# Substitutions in a helical minibinder against a Fulvivirga DUF1987 protein

A strand isoleucine, with a proline and a tyrosine on one side and a phenylalanine on the other, marked the center of a hydrophobic site on the DUF1987 domain-containing protein from Fulvivirga. A 66-residue minibinder was modelled against it. All structures and binding changes described here were computed, and none was checked by measurement.

Target sequence: MSKLFLEPTEDSPRILFNSDTGHLVIRGRSFMEDTSPFYFAIIEWLRDYFKNPKPYTLLELEFDYINSASYRMVVDVIGELNKYFVIGYIIEVRWGYYPDDECLAEMGEELKDMFDLPIQSNVIAS

Starting binder: QSDAEELEEGFEAFLENFEKALEMFESKGLDPEELEKGFEASREKALEKFLKALEKEESGKSKKKQ

Modelled complex:
Amino acid sequence: MSKLFLEPTEDSPRILFNSDTGHLVIRGRSFMEDTSPFYFAIIEWLRDYFKNPKPYTLLELEFDYINSASYRMVVDVIGELNKYFVIGYIIEVRWGYYPDDECLAEMGEELKDMFDLPIQSNVIAS
Amino acid sequence: QSDAEELEEGFEAFLENFEKALEMFESKGLDPEELEKGFEASREKALEKFLKALEKEESGKSKKKQ
């Protein structure tokens, strides 16, 4: 099982998906004009990973900025994880936001209501 | 009904996998209580969905028999 390590670009986040530990990180900014290729690659990686996942999988999401198109794709990513959670896989999501970002804080609360898997919404201390 | 059975199977698989996750936490020196707390609400939600699905099946059977 390969790891998915992508460096950030001006408009896309850093990806650190480690299949050896089950620790999956998306960090930075996401405002690409065409979000689908980026996030579909993530979803395809997850499908392959969940053929033989680690006993505990953690997805950490720490956005400095995320536009509406990217947020919709992130909902799809978490939705993919939720399908695995419903059939019994142990998966947790952590949504991090900075204290003055009320929009991101609200997004975190919305995600908790949308899905069955545990989603923790945490303020990132500076 | 397939809904209740599907939910029960998922819940049983969850419990088995959760035990493996607890073992992994202990082997790596991580706090298993943190894992328990993080999934407590999700476990209760899953059980609630299962019980509601079972109640719906029992109500449906009563209506058909009457």

In the starting model, the binder's first helix laid Phe14, Asn17, Phe18 and Ala21 against that isoleucine, Ile90, and reached target Pro55 and Tyr56 with Met24. Its second helix set Phe39 among the target's hydrophobic side chains and paired Lys49 with target Asp116. Each candidate was built from, and compared with, the best design so far, called the incumbent.

1. Glu16→Lys was predicted to be neutral. Neither side chain made steady contact with the target from this spot on the first helix, which probably explains why reversing the charge mattered so little. The starting design remained the incumbent.

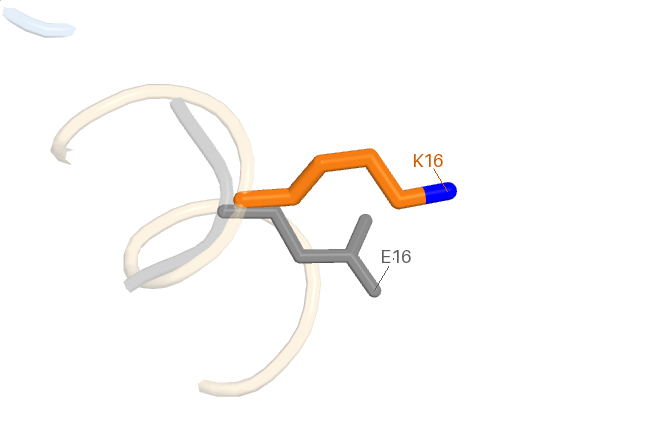
Glu16→Lys, with no target residue near enough to draw; close-ups show old side chains in gray, new ones in orange and target residues in blue. Throughout, dashed lines are the polar contacts of just the one model drawn; the text follows the consensus of the predictions, so the two can differ.

2. Ala13→Tyr + Lys20→Tyr gave a large predicted loss. Ala13 had grazed target Ile87 and Gly88, and Lys20 had brushed target Pro55. The candidate had no reliable pose, so crowding by two bulky rings was only a possible explanation.

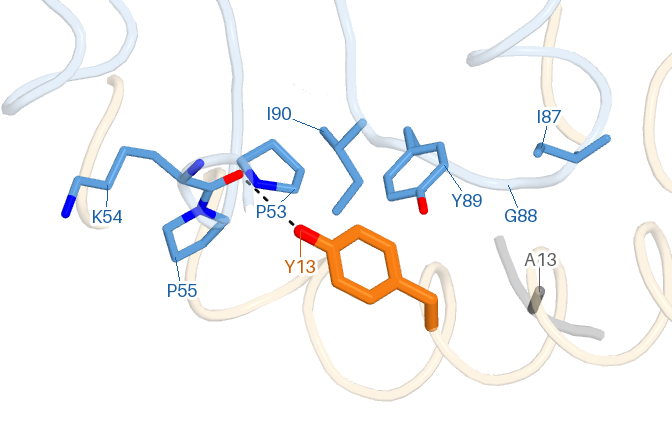
Ala13→Tyr near target Ile87, Gly88 and Tyr89.

3. Phe14→Ile + Ala21→Gly was predicted to be strongly deleterious, and no dependable complex emerged. Phe14 had rested on target Phe85 and Ile90, and Ala21 on Pro55 and Ile90. Both substitutions removed nonpolar surface, and glycine may also have loosened the helix.

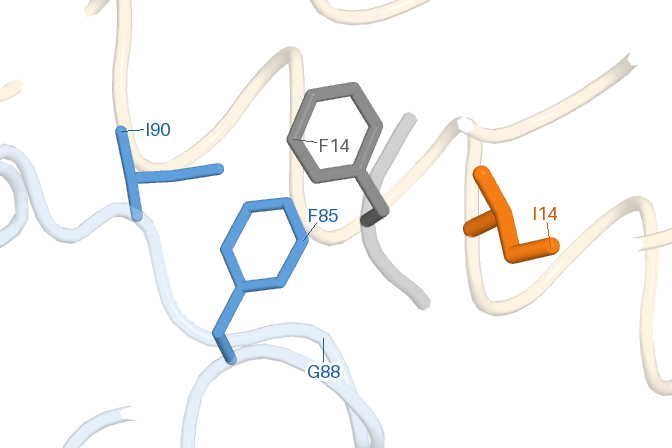
Phe14→Ile overlaid on the earlier pose, beside target Phe85, Gly88 and Ile90.

4. Met24→Phe brought a predicted loss and an uncertain placement. The flexible methionine had fitted against target Pro55 and Tyr56, perhaps in a way that a rigid ring could not.

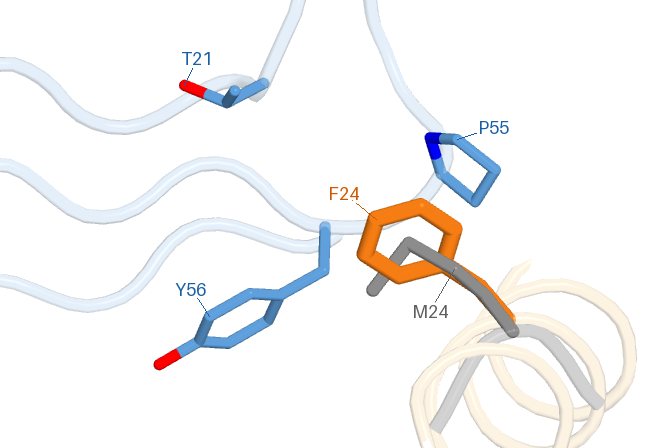
Met24→Phe beside target Pro55 and Tyr56.

5. Gly10→Asp + Gly38→Arg produced a large predicted gain and became the incumbent. Both glycines had only skimmed the target. Now Asp10 packed on target Ile87, while Arg38, on the second helix, formed a salt bridge with target Glu92 despite the like charge of nearby Arg94. Binder Lys20 also settled on Pro55, and Phe14 left Phe85. The new contacts or steadier helices could have helped, but neither substitution was tested alone.

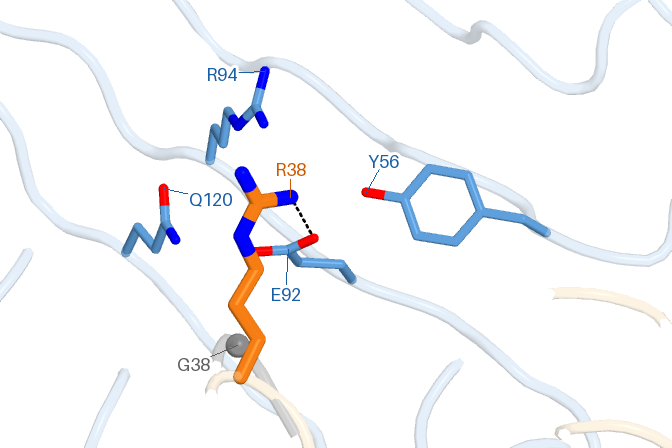
Gly38→Arg with target Tyr56, Glu92, Arg94 and Gln120.

6. Phe18→His + Ala21→Leu was predicted to be highly deleterious, with no trustworthy pose. Both original residues had touched target Ile90. Histidine brought polarity to that greasy surface, and leucine may have been too large for the space beside target Pro55.

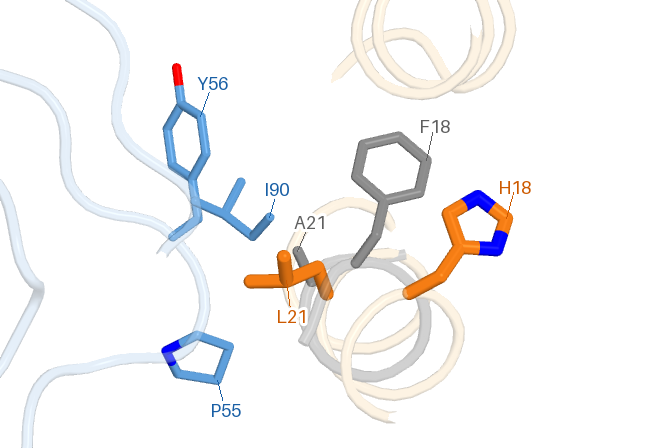
Ala21→Leu + Phe18→His overlaid on the earlier pose, with target Pro55, Tyr56 and Ile90.

7. For Asn17→Trp + Phe25→Tyr, the predicted loss was large and the binding mode unresolved. Asn17 had packed on target Ile90 and hydrogen-bonded to the backbone of Gly88, an arrangement tryptophan seemed unlikely to reproduce. Phe25 had leaned on target Tyr56, and the cost of adding a hydroxyl there could not be separated out.

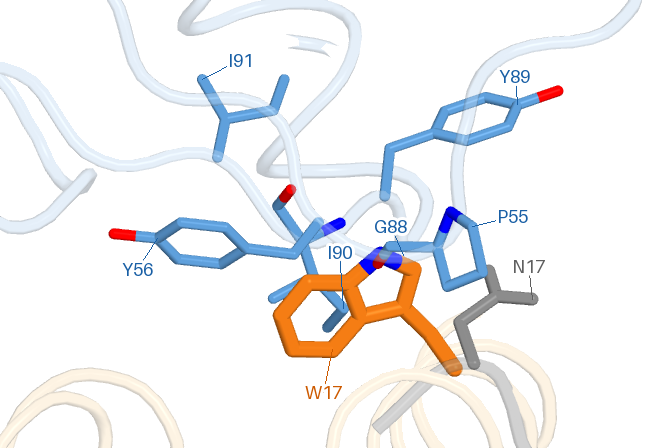
Asn17→Trp overlaid on the earlier pose, near target Gly88, Tyr89 and Ile90.

8. Arg38→Asp + Phe39→Ile was predicted to be severely deleterious and could not be placed with confidence. Aspartate put a negative charge where arginine had paired with target Glu92. Isoleucine probably could not span the surface that Phe39 had covered, made up of target Tyr56, Phe85, Ile90, Ile91 and Pro118.

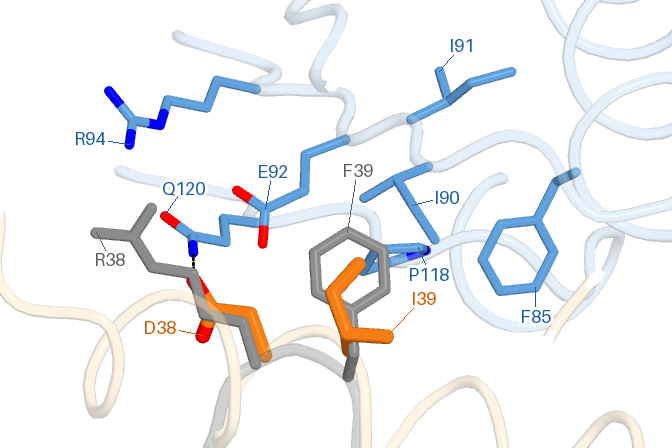
Phe39→Ile + Arg38→Asp with target Phe85, Ile90, Ile91, Glu92 and Pro118.

9. Ala13→Leu + Phe39→Tyr led to a large predicted loss. Leu13 reached target Tyr89, where alanine had only grazed Ile87 and Gly88. Tyr39 gave up target Tyr56 but kept the ring's other packing partners and hydrogen-bonded to the backbone of Ile91. These contacts did not explain so steep a drop.

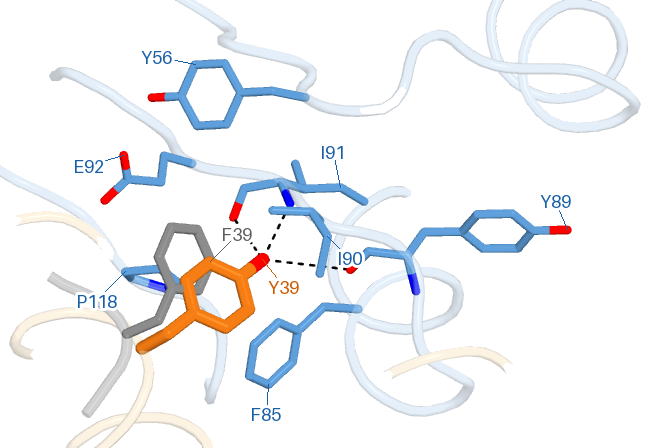
Phe39→Tyr among target Tyr56, Phe85, Ile90, Ile91 and Pro118.

10. Asp10→Asn + Phe39→Tyr was predicted to be neutral, leaving the incumbent in place. Asn10 packed on target Ile87 as aspartate had. Tyr39 again lost Tyr56, this time bonding to the backbones of target Tyr89 and Ile91. Binder Arg38, Ser42 and Arg43 added packing, while Ala21 left Pro55. Tyrosine therefore seemed tolerable, which cast suspicion on Leu13 in the previous candidate.

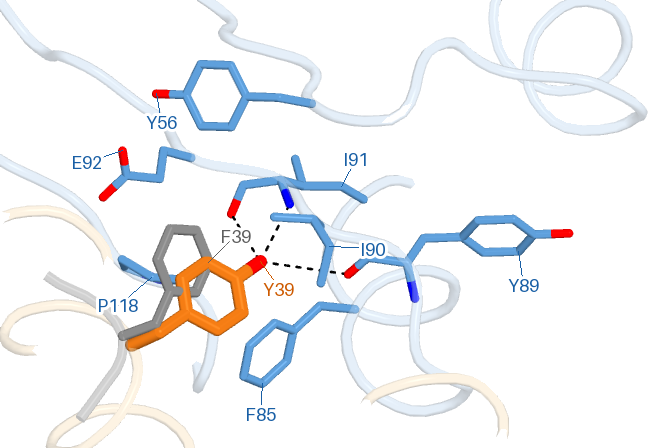
Phe39→Tyr near target Phe85, Tyr89, Ile90 and Ile91.

11. Ala21→Ile alone caused a large predicted loss, with no credible pose. Alanine's methyl group had sat between target Pro55 and Ile90, and a branched side chain probably held the helix away. Glycine and leucine had also appeared here in losing pairs, consistent with a snug, alanine-sized space.

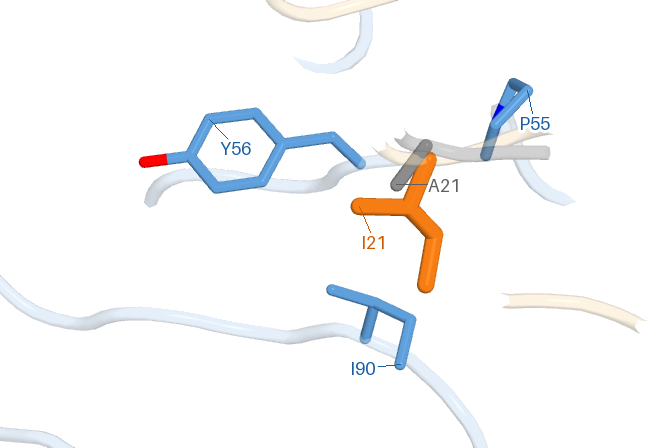
Ala21→Ile overlaid on the earlier pose, beside target Pro55, Tyr56 and Ile90.

12. Phe18→Leu + Arg38→Tyr was predicted to be strongly deleterious. Leucine offered a smaller hydrophobic group to target Ile90, and tyrosine could not form arginine's salt bridge with target Glu92. With no reliable complex, this candidate alone could not show which mattered.

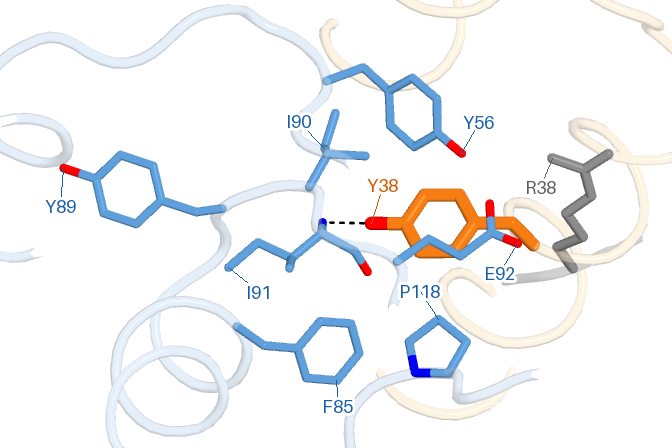
Arg38→Tyr with target residues including Tyr56, Glu92 and Pro118.

13. A large predicted loss followed Lys20→Ala + Phe39→Leu, and the pose was uncertain. Alanine dropped the long chain that had lain on target Pro55. Leucine, like isoleucine earlier, removed the ring from position 39, suggesting that this broad patch preferred a flat aromatic group.

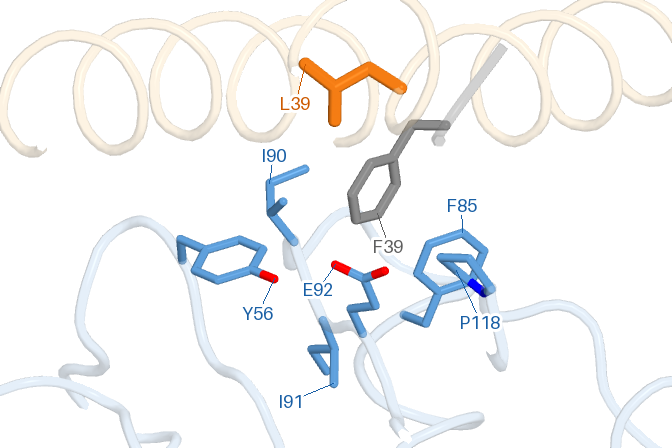
Phe39→Leu overlaid on the earlier pose, among target Tyr56, Phe85, Ile90 and Pro118.

14. Met24→Tyr + Arg38→Tyr was predicted to be highly deleterious and yielded no convincing placement. A ring again replaced the methionine against target Pro55 and Tyr56, and the charge facing target Glu92 was again removed. Either or both could have been responsible.

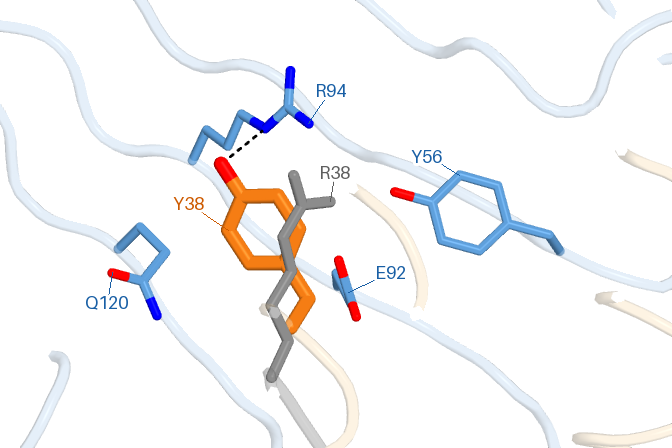
Arg38→Tyr near target Tyr56, Glu92, Arg94 and Gln120.

15. Phe14→Arg + Ser42→Met resulted in a large predicted loss, without a dependable pose. Arginine put a charge where phenylalanine had covered target Gly88 and Ile90. Ser42 had packed on target Phe85 and hydrogen-bonded to the backbone of Asp116, a close approach that methionine may have obstructed.

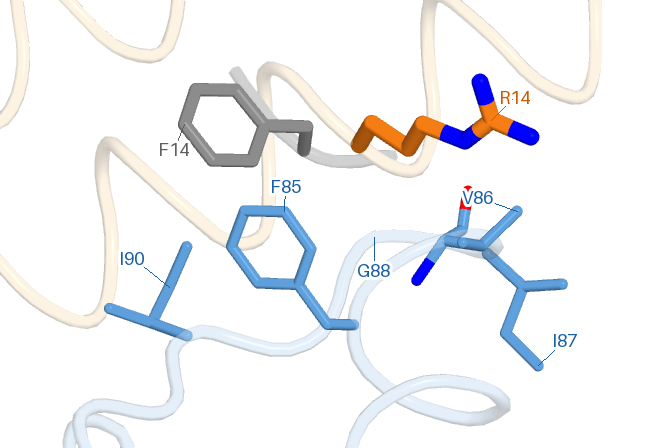
Phe14→Arg overlaid on the earlier pose, near target Phe85, Gly88 and Ile90.

16. Ala41→Pro was predicted to be beneficial and became the incumbent. Neither residue touched the target steadily. Elsewhere, binder Phe14 regained target Phe85, Arg38 packed on Gln120 and no longer sat close to Arg94, and Phe39 reached Glu92, while Ala21 lost Pro55. Proline often bends a helix, so it may have repositioned the second one, but any such effect was indirect.

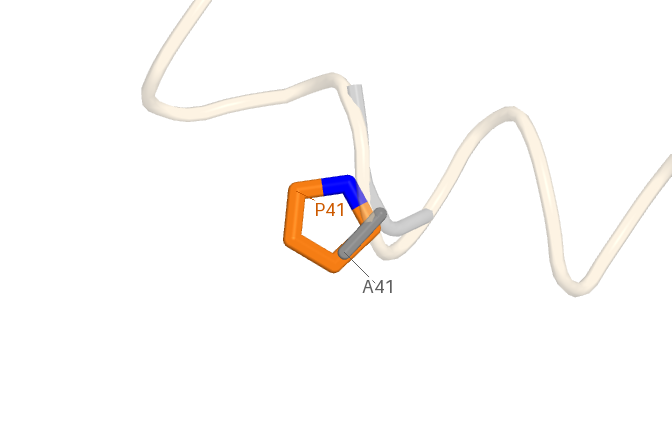
Ala41→Pro, with no target residue near enough to draw.

17. Phe18→Leu + Lys49→Arg gave a predicted gain and was kept. Leu18 still packed on target Ile90, and Arg49 preserved the salt bridge with target Asp116. Binder Ala21 traded Ile90 for Pro55, Phe14 left Gly88, and Arg38 left Gln120. The contacts did not reveal which substitution helped. Leucine's acceptance here did suggest that Tyr38 had been the problem in candidate 12, although the background had since changed.

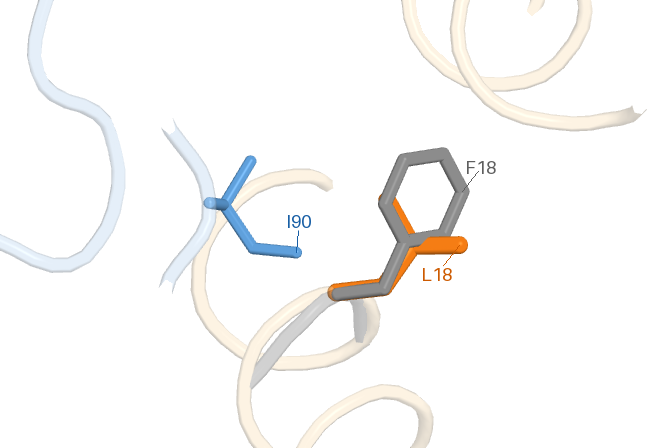
Phe18→Leu beside target Ile90.

That last incumbent was the best design overall. It carried Gly10→Asp + Phe18→Leu + Gly38→Arg + Ala41→Pro + Lys49→Arg, with a confidently modelled interface and a large predicted gain over the start.

Final binder: QSDAEELEEDFEAFLENLEKALEMFESKGLDPEELEKRFEPSREKALERFLKALEKEESGKSKKKQ

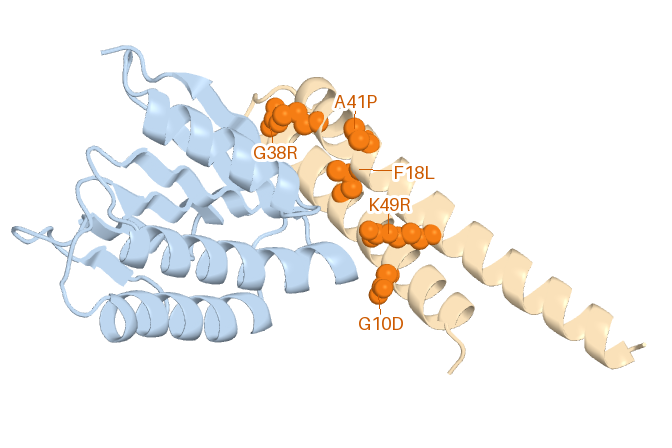
The final complex, with the target in pale blue, the binder in pale orange and side chains that differ from the start as orange spheres.

Taken together, the predictions favored a closely fitted hydrophobic center. Target Ile90 was covered by binder Phe14, a nonpolar residue at 18 (leucine or phenylalanine) and Asn17, which also bonded to the Gly88 backbone. Target Pro55 and Tyr56 suited a tiny Ala21 and a flexible Met24, supported by binder Lys20, Phe25 and Leu35. Binder position 39, the most widely connected, favored an aromatic ring, with a small Ser42 nearby against target Phe85.

Around that center, the predictions favored positive charge, with binder Arg38 facing target Glu92, and Lys45 and Arg49 facing Asp116. Aspartate or asparagine at binder position 10 served against target Ile87, and proline at 41 appeared to help without touching the target. The clearest things to avoid were branched bulk at binder position 21 and a ring at 24. On the weaker evidence of paired substitutions, the predictions also disfavored large side chains at 13, 17 and 42, polar ones at 14 and 18, aliphatic ones at 39, and loss of the positive charge at 38.